# Side-chain substitutions in a nanobody directed at a DnaJ domain-containing protein

A largely helical surface that mixes aromatic and aliphatic side chains with charged ones poses a chemical problem: a binder must cover the nonpolar groups without depriving the polar ones of partners. The surface considered here belongs to a DnaJ domain-containing protein from Oceanospirillaceae. All structures and binding outcomes were computed rather than measured.

Target sequence: MHNPIIAIALATLRKHPTGFDEYTLIKAAEFAGIFDAINSPPELALFQKHFLTMNALYQLQASFWEDEQLYLSISAMHIYLESHLETHLETQHINAADFISSDTTTQTLPQQSRNEALSSYYLDWSQYDNADEASVSQLLNSFWERFLNPQQYNEALAVLEISEQSPDKITIKRQFRQLAAQHHPDKGGDPDTFIAIREAYELLT

Starting nanobody sequence: QLQLVESGGGLVQAGGSMRLSCAASRNIDLYLMGWHRQAPGKQRELVAKILLGSTNYADSVKGRFTISRDNTKNTVYLQMNSLKVEDTAVYYCAAGPTFFPFGYWGQGTQVTVSS

Modelled complex:
């Protein structure tokens, strides 16, 4: 299905070789008039803009992978093509591992499974078509409870063996790299432990 | 890479008022924003949250605290009135991009309420 945000996302990828965030793409689509027909109440309008933007990104991810074997990494804060990021970091003489973090860009089982679930959700137009104020409000409440839950934050710190209550990002990344290497399934580590370490890192970063 | 920096904490007498600020390193228009606190020996708990002007508060602070945001300054505020000794805690700013399965935390600012 054609989504007019796809062309805008391609232009944004070219303009930002190290990546961009969802807000940048939503504003670009807004400037292009894509959302002018949305007259929904504020929370539903926010969902509609979000869904249309993510739908375009996951359509691009599929086509980049299927047609060019390029991986488009999608998150709220950082949307980028791995090949573009690697090329840019090489021309700036920057260590890619220090910039991209240890193993988040491709090929880990937990990351691949999460991406597949998100792709399945955002490529399903019934999620867009069936949304209303009540369903969006319920969805927003579940995000508050799941991802801004202080118990989950504290548990994630414990999984990474961090005793500080508000560690800096360098500390979190260092602990993740040590524990992930120690427990990696390719080195005989327990897969459930590795998954937990990965999930804790993603929650804290 | 969202960075959140809290400020405005300090020492205050019971019954007093204080305003906390949380400066974000990028635009927060589309973010769920909130304040949590952690008292000594206790778990971190939600204090207040805001999305698109819709606000929600913990029962213990309703009527005393007000959360607000200024998107032009990428800043969230917590106005705390009628402070009690029980409000003594480290206060943390929290943010989550709406509909994404993760969140960000600031480093915290100490609020101490003396009797």
């Amino acid at each position: 299905m054609h989504n007019p945000i796809i062309a805008i996302a391609l232009a944004t990828l070219r303009k930002h070789p190290t990546g961009f965030d969802e807000y940048t793409l939503i504003k670009a689509a807004e400037f292009a008039g894509i959302f002018d027909a949305i007259n929904s109440p504020p929370e539903l309008a926010l969902f509609q803009k979000h869904f249309l933007t993510m739908n375009a990104l996951y359509q691009l991810q599929a086509s980049f992978w299927e047609d060019e074997q390029l991986y488009l990494s999608i998150s709220a804060m950082h949307i980028y093509l791995e090949s573009h990021l690697e090329t840019h970091l090489e021309t700036q003489h920057i260590n890619a591992a220090d910039f991209i973090s240890s193993d988040t860009t491709t090929q880990t089982l937990p990351q691949q499974s999460r991406n597949e679930a998100l792709s399945s959700y955002y490529l399903d137009w019934s999620q867009y078509d069936n949304a209303d104020e009540a369903s969006v409000s319920q969805l927003l409440n579940s995000f508050w409870e799941r991802f801004l839950n202080p118990q989950q934050y504290n548990e994630a710190l414990a999984v990474l063996e961090i005793s500080e209550q508000s560690p800096d990002k360098i500390t979190i990344k260092r602990q993740f790299r040590q524990l992930a290497a120690q427990h990696h399934p390719d080195k005989g580590g327990d897969p459930d432990t590795f998954i937990a370490i990965r999930e804790a890192y993603e929650l804290l970063t | 890479q969202l960075q959140l920096v809290e400020s405005g904490g300090g020492l205050v007498q019971a019954g007093g008022s204080m305003r906390l600020s949380c400066a974000a390193s990028r635009n927060i228009d589309l973010y769920l924003m909130g304040w949590h606190r952690q008292a000594p020996g206790k778990q971190r708990e939600l204090v207040a949250k805001i999305l698109l002007g819709s606000t929600n508060y913990a029962d213990s602070v309703k009527g005393r605290f007000t959360i607000s945001r200024d998107n032009t300054k990428n800043t969230v505020y917590l106005q705390m009135n009628s402070l009690k000794v029980e409000d003594t805690a480290v206060y943390y700013c929290a943010a989550g991009p709406t509909f994404f399965p993760f969140g960000y935390w600031g480093q915290g600012t100490q609020v101490t309420v003396s009797s």

Numbering is sequential along each chain and follows no antibody scheme. Substitutions were always made in the binder, on the best design so far, and were carried forward only where stated.

## 1. Leu32 to Pro, Thr98 to Ser and Pro101 to Val

Leu32 in CDR1 rested on target Trp144, while Thr98 and Pro101 in CDR3 met target Leu46 and Phe147, respectively. With these substitutions, predicted binding appeared diminished. The binder shifted, Pro32 and Ser98 only grazed the target, and Val101 made no lasting contact. Reduced nonpolar packing was a likely cause, although no substitution was isolated.

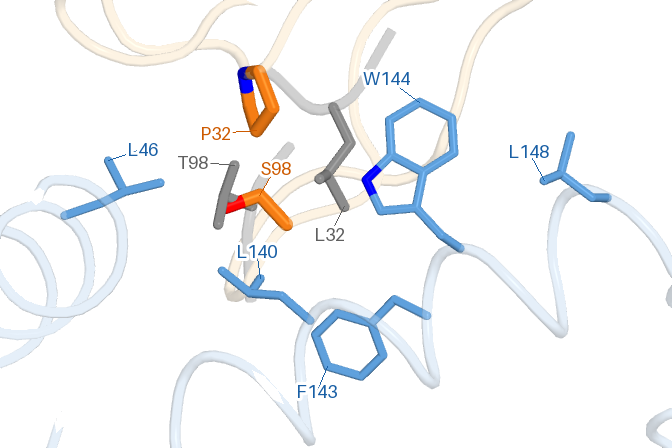
Thr98 to Ser and Leu32 to Pro, with old side chains in gray, new ones in orange and target residues, including Leu46, Phe143 and Trp144, in blue. In every panel, a dashed line is a polar contact in that particular model; the text counts only contacts that most of the models share.

## 2. Asp29 to Gly, Leu32 to Trp and Lys49 to Ile

Asp29 in CDR1 touched target Tyr23, and both Leu32 and CDR2 Lys49 touched target Trp144. The variant gave a predicted loss of affinity. In a shifted pose, Trp32 reached target Phe143 and Phe147, and Ile49 met target Trp144 and Phe147, but Gly29 held no contact. The added packing apparently did not offset losses that included a hydrogen bond from binder His36 to the target backbone.

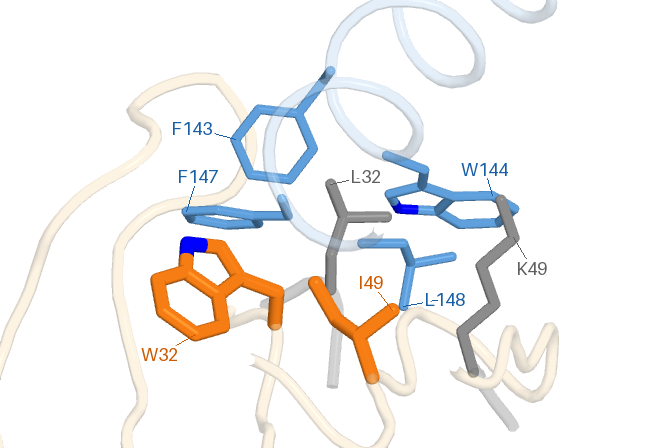
Leu32 to Trp and Lys49 to Ile beside target Phe143, Trp144 and Phe147.

## 3. Leu30 to Phe, Phe100 to Gly and Phe102 to Trp

Leu30 in CDR1 lay against target Tyr23, Ile26 and Leu46. In CDR3, Phe100 sat among target Glu22, His50, Met54, Ser75 and Ala76, whereas Phe102 only brushed the surface. Once substituted, the binder was predicted to bind more loosely. It took a different pose, in which Phe30 kept the leucine's partners and added target Lys49, Gly100 made only glancing contacts and Trp102 made no steady ones. Removing the ring at position 100 plausibly contributed.

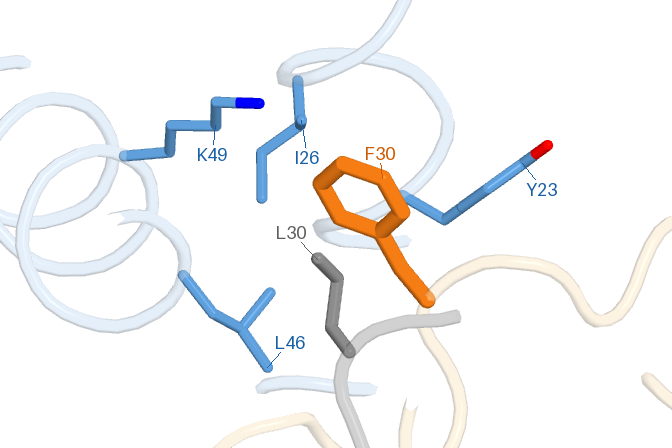
Leu30 to Phe with target Tyr23, Ile26, Leu46 and Lys49.

## 4. Asp29 to Glu, Tyr31 to Ala and Gly103 to Ile

In CDR1, Asp29 touched target Tyr23 and Tyr31 touched target Met77, while CDR3 Gly103 skimmed target Phe147, Leu148 and Leu203. Carrying these substitutions, the binder was predicted to bind better than the starting design, and all three were kept. Glu29 formed a hydrogen bond to target Tyr23 and a salt bridge to target Lys27, Ile103 packed against target Arg146 and Phe147, and Ala31 had no stable partner. The longer acid and the added nonpolar surface may both have helped.

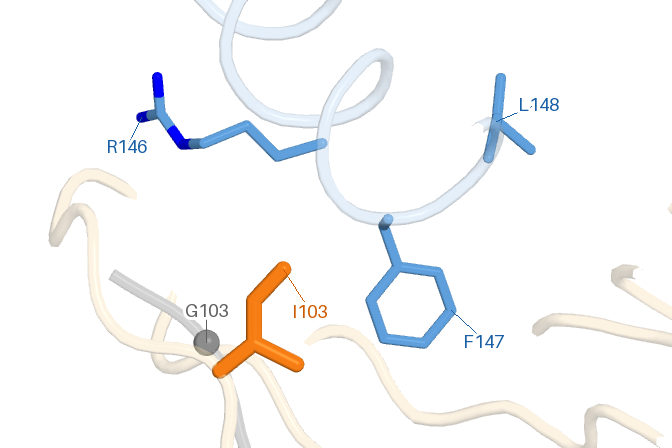
Gly103 to Ile with target Arg146, Phe147 and Leu148.

## 5. Asn27 to Asp and Phe100 to Ser

Asn27 in CDR1 leaned on target Tyr23, and Phe100 occupied the site around target His50 and Met54. Against the best design so far, this candidate lost heavily on predicted affinity. It could not be placed reliably, so its contacts were unknown. A small serine may have left that site unfilled, although the added charge could also have mattered.

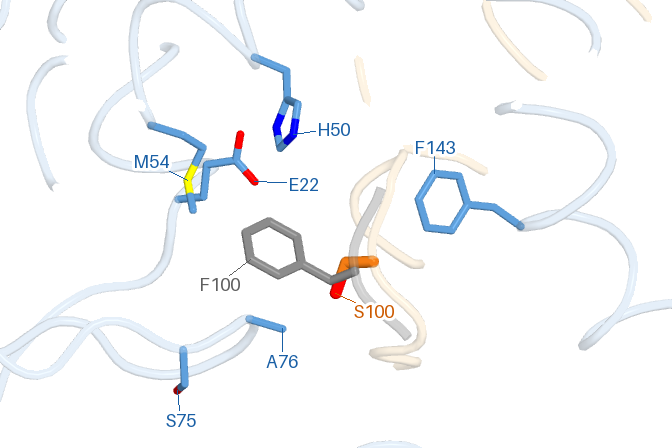
Phe100 to Ser with target Glu22, His50, Met54 and Ala76.

## 6. Leu30 to Lys, Leu32 to Gln and Ala94 to Val

Leu30 contacted target Tyr23, Ile26 and Leu46, Leu32 spanned target Trp144 and Phe147, and CDR3 Ala94 also met Phe147. In the presence of these substitutions, predicted binding was greatly diminished. No dependable pose emerged. Placing two polar side chains against nonpolar patches was a plausible cause.

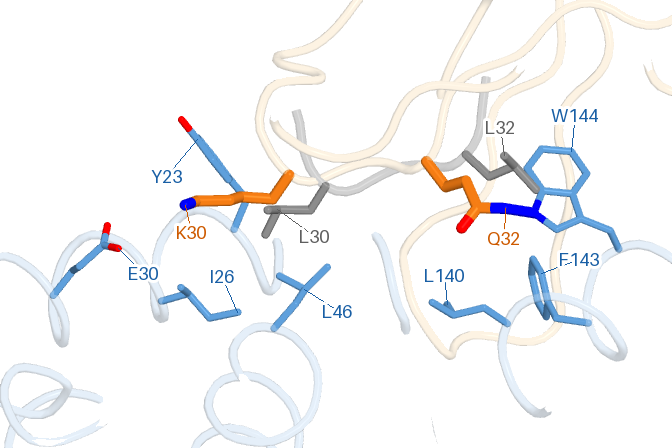
Leu30 to Lys and Leu32 to Gln with target Tyr23, Ile26, Leu46 and Trp144.

## 7. Leu32 to Ala, Phe100 to Gly and Phe102 to Trp

Leu32 covered target Trp144 and Phe147, Phe100 adjoined target His50 and Met54, and Phe102 touched target Thr205. The variant showed a large predicted loss of affinity. Its position on the target was uncertain, perhaps because two well-packed side chains had been cut back together.

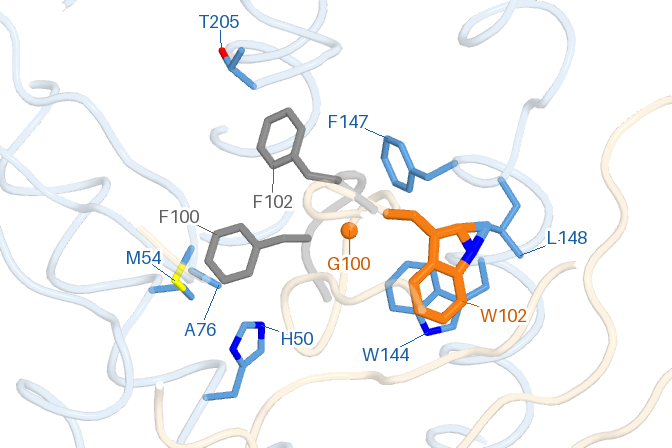
Phe100 to Gly and Phe102 to Trp with target His50, Met54, Phe147 and Thr205.

## 8. Leu32 to Asn

Leu32 lay across the rings of target Trp144 and Phe147. Once asparagine replaced it, the binder was predicted to bind far more loosely. Asn32 touched and hydrogen-bonded to target Trp144 but lost Phe147, and the pose shifted. This single substitution suggested that a hydrogen bond was a poor exchange for leucine's nonpolar fit.

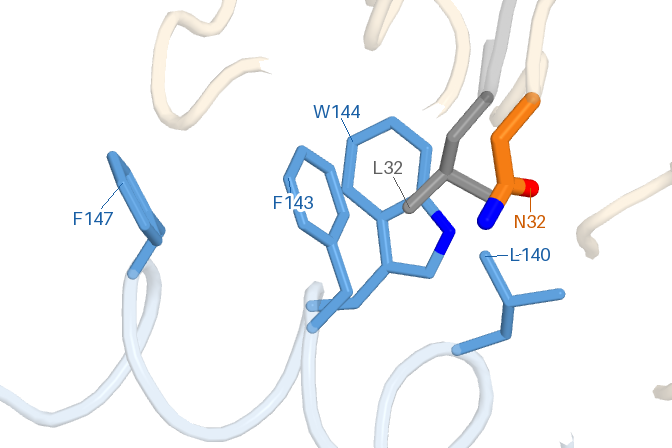
Leu32 to Asn beside target Trp144 and Phe147.

## 9. Gly96 to Thr

Gly96 in CDR3 made only slight contact with target Phe147. Carrying threonine, the binder was expected to bind like the best design so far, and the substitution was not kept. Thr96 found no steady partner. Binder Thr98 gained a hydrogen bond to target Glu22 while binder Leu32 lost target Phe147, changes that may have cancelled.

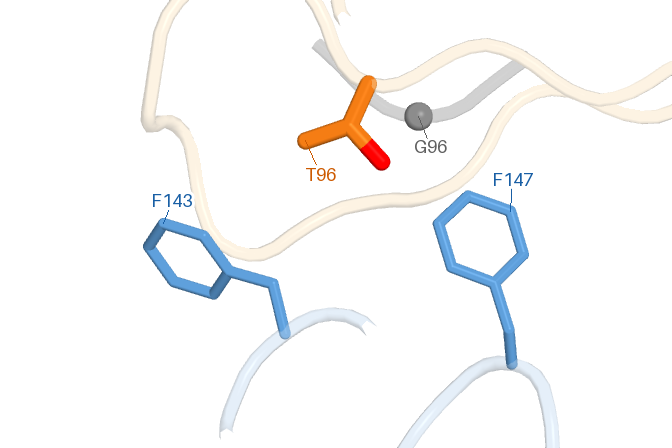
Gly96 to Thr near target Phe143 and Phe147.

## 10. Arg26 to Asp, Asn27 to Gln and Phe99 to Tyr

In CDR1, Arg26 grazed target Asp21 and Met77, and Asn27 touched target Tyr23. Phe99 in CDR3 sat in a pocket of target Leu46, Phe47, His50, Val136, Leu139 and Leu140. Against the best design so far, the candidate lost by a wide margin on computed affinity. No trustworthy pose was obtained. A hydroxyl in a mostly nonpolar pocket and an acid near target Asp21 were both possible liabilities.

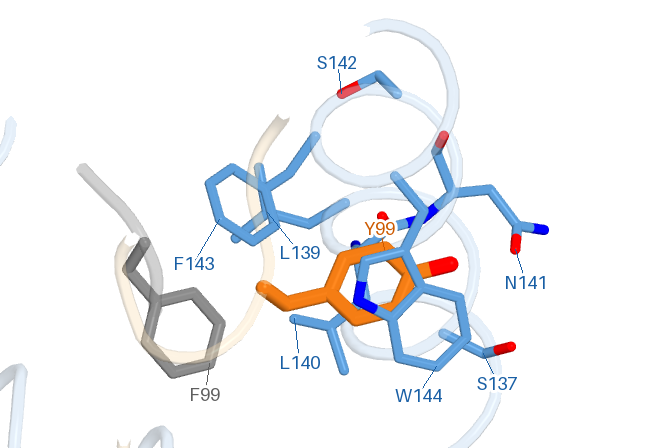
Phe99 to Tyr, laid onto the earlier design's pose, with target Leu139, Leu140 and Phe143.

## 11. Phe100 to His and Phe102 to Asn

Phe100 lay among target Glu22, His50, Met54, Ser75 and Ala76, and Phe102 touched target Thr205. With these substitutions, predicted binding appeared enhanced, and both were carried forward. His100 hydrogen-bonded to target Glu22 and stayed against Ala76, while Asn102 scarcely reached target Lys169. The backbone of binder Gly96 also gained a hydrogen bond to target Trp144. Histidine may have suited this partly polar site by combining a ring with a hydrogen-bond donor, although its effect was not isolated.

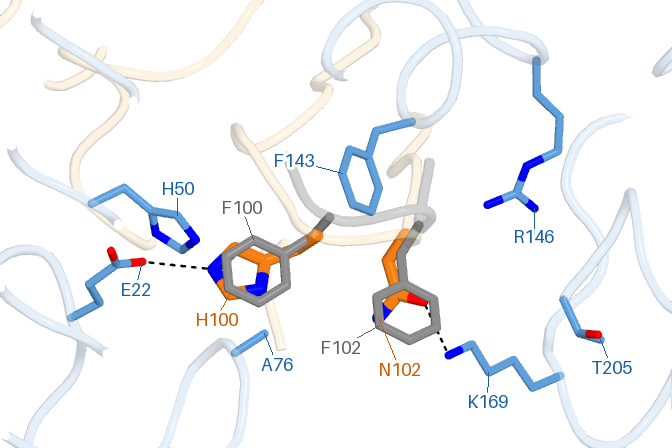
Phe100 to His and Phe102 to Asn with target Glu22, Ala76, Lys169 and Thr205.

## 12. Leu30 to Tyr and His100 to Leu

Leu30 met target Tyr23, Ile26 and Leu46, and His100 bonded to target Glu22. The variant gave a loss in predicted affinity. Tyr30 kept the same partners, whereas Leu100 packed against target His50 and Ala76 but could not bond to Glu22. That missing bond was a likely contributor, though tyrosine's bulk could not be excluded.

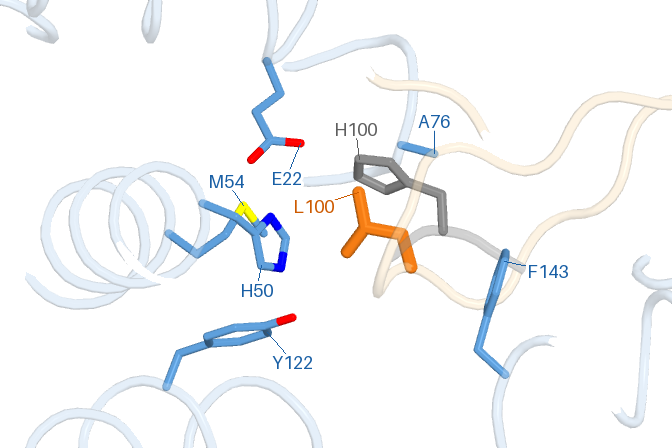
His100 to Leu with target Glu22, His50 and Ala76.

## 13. Glu29 to Trp

Glu29 hydrogen-bonded to target Tyr23 and paired with target Lys27. With tryptophan in its place, the binder was modelled as binding much more loosely. Trp29 still lay on target Tyr23 but made neither polar interaction, and the salt bridge from binder Arg26 to target Asp21 also disappeared. Packing alone apparently could not replace the carboxylate.

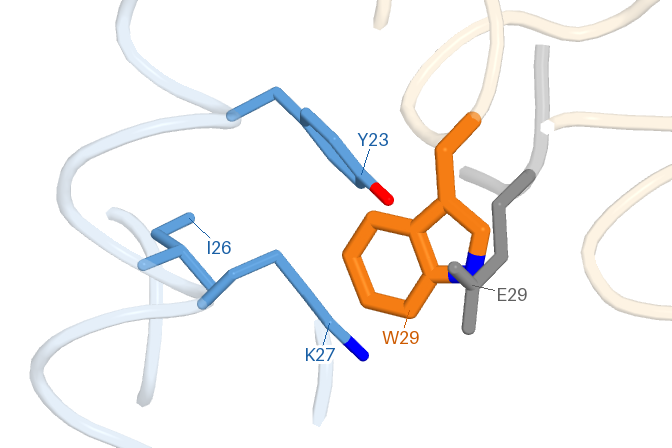
Glu29 to Trp with target Tyr23, Ile26 and Lys27.

## 14. Phe99 to His and Pro101 to Glu

Phe99 filled its nonpolar pocket, while Pro101 touched target Phe143 and made a backbone hydrogen bond to target Arg146. Carrying both substitutions, the binder was predicted to bind far worse than the best design so far. His99 retained only target Leu139 and Phe143. Glu101 kept the backbone bond and added a hydrogen bond to the backbone of target Ala76, but binder Glu29 lost its salt bridge. Poorer filling of the pocket probably contributed.

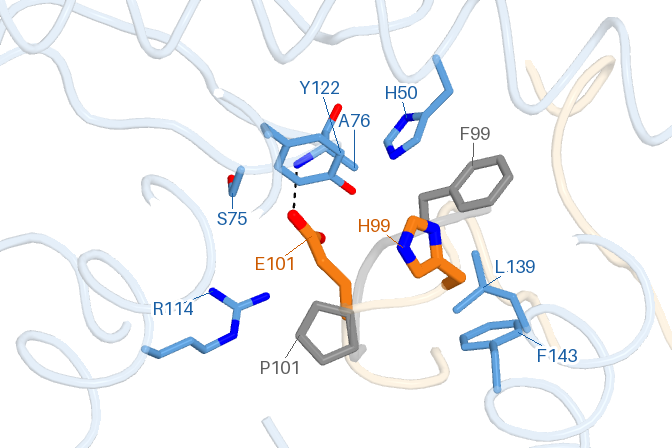
Phe99 to His and Pro101 to Glu with target His50, Ala76, Leu139 and Phe143.

## 15. Gly96 to Asn

Gly96 made a backbone hydrogen bond to target Trp144. Against the best design so far, this candidate won on predicted affinity and was kept. Asn96 packed against target Phe147, binder Pro97 regained target Ala76, and binder His100 reached target His50 and Met54. The loop may have seated better. Threonine had brought no gain in an earlier background, so simply adding a side chain did not appear sufficient.

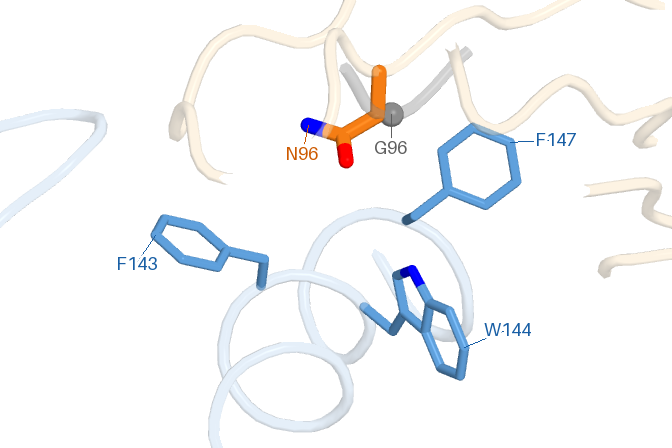
Gly96 to Asn with target Phe143, Trp144 and Phe147.

## The final design and what the predictions favor

Candidate 15 was the best overall, with a confidently modelled interface and far better predicted binding than the start. It carried Asp29 to Glu, Tyr31 to Ala, Gly96 to Asn, Phe100 to His, Phe102 to Asn and Gly103 to Ile.

Final sequence: QLQLVESGGGLVQAGGSMRLSCAASRNIELALMGWHRQAPGKQRELVAKILLGSTNYADSVKGRFTISRDNTKNTVYLQMNSLKVEDTAVYYCAANPTFHPNIYWGQGTQVTVSS

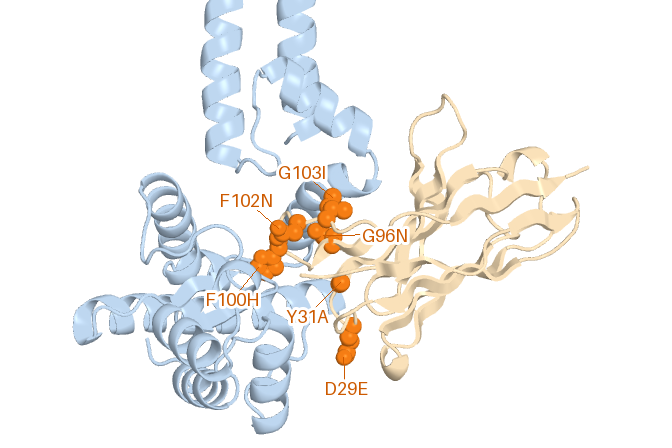
The final complex, with the target in pale blue, the binder in pale orange and side chains that differ from the start as orange spheres.

The predictions favor a nonpolar core: binder Phe99 in the pocket around target Phe47 and Leu139, Leu30 against target Tyr23 and Ile26, Leu32 across target Trp144 and Phe147, and Ile103 beside target Phe147. They favor polar side chains where a partner is within reach, notably Glu29 for target Tyr23 and Lys27, and His100 for target Glu22. Asn96 against target Phe147 is also preferred. The evidence is most direct at positions 29, 32 and 96, which were varied singly.

The predictions disfavor exchanging Glu29 for a bulky aromatic or Leu32 for a polar residue. Less certainly, because those substitutions came in combinations, they also argue against replacing Leu30 or Pro101, making the ring at position 99 more polar, or removing the ring at position 100.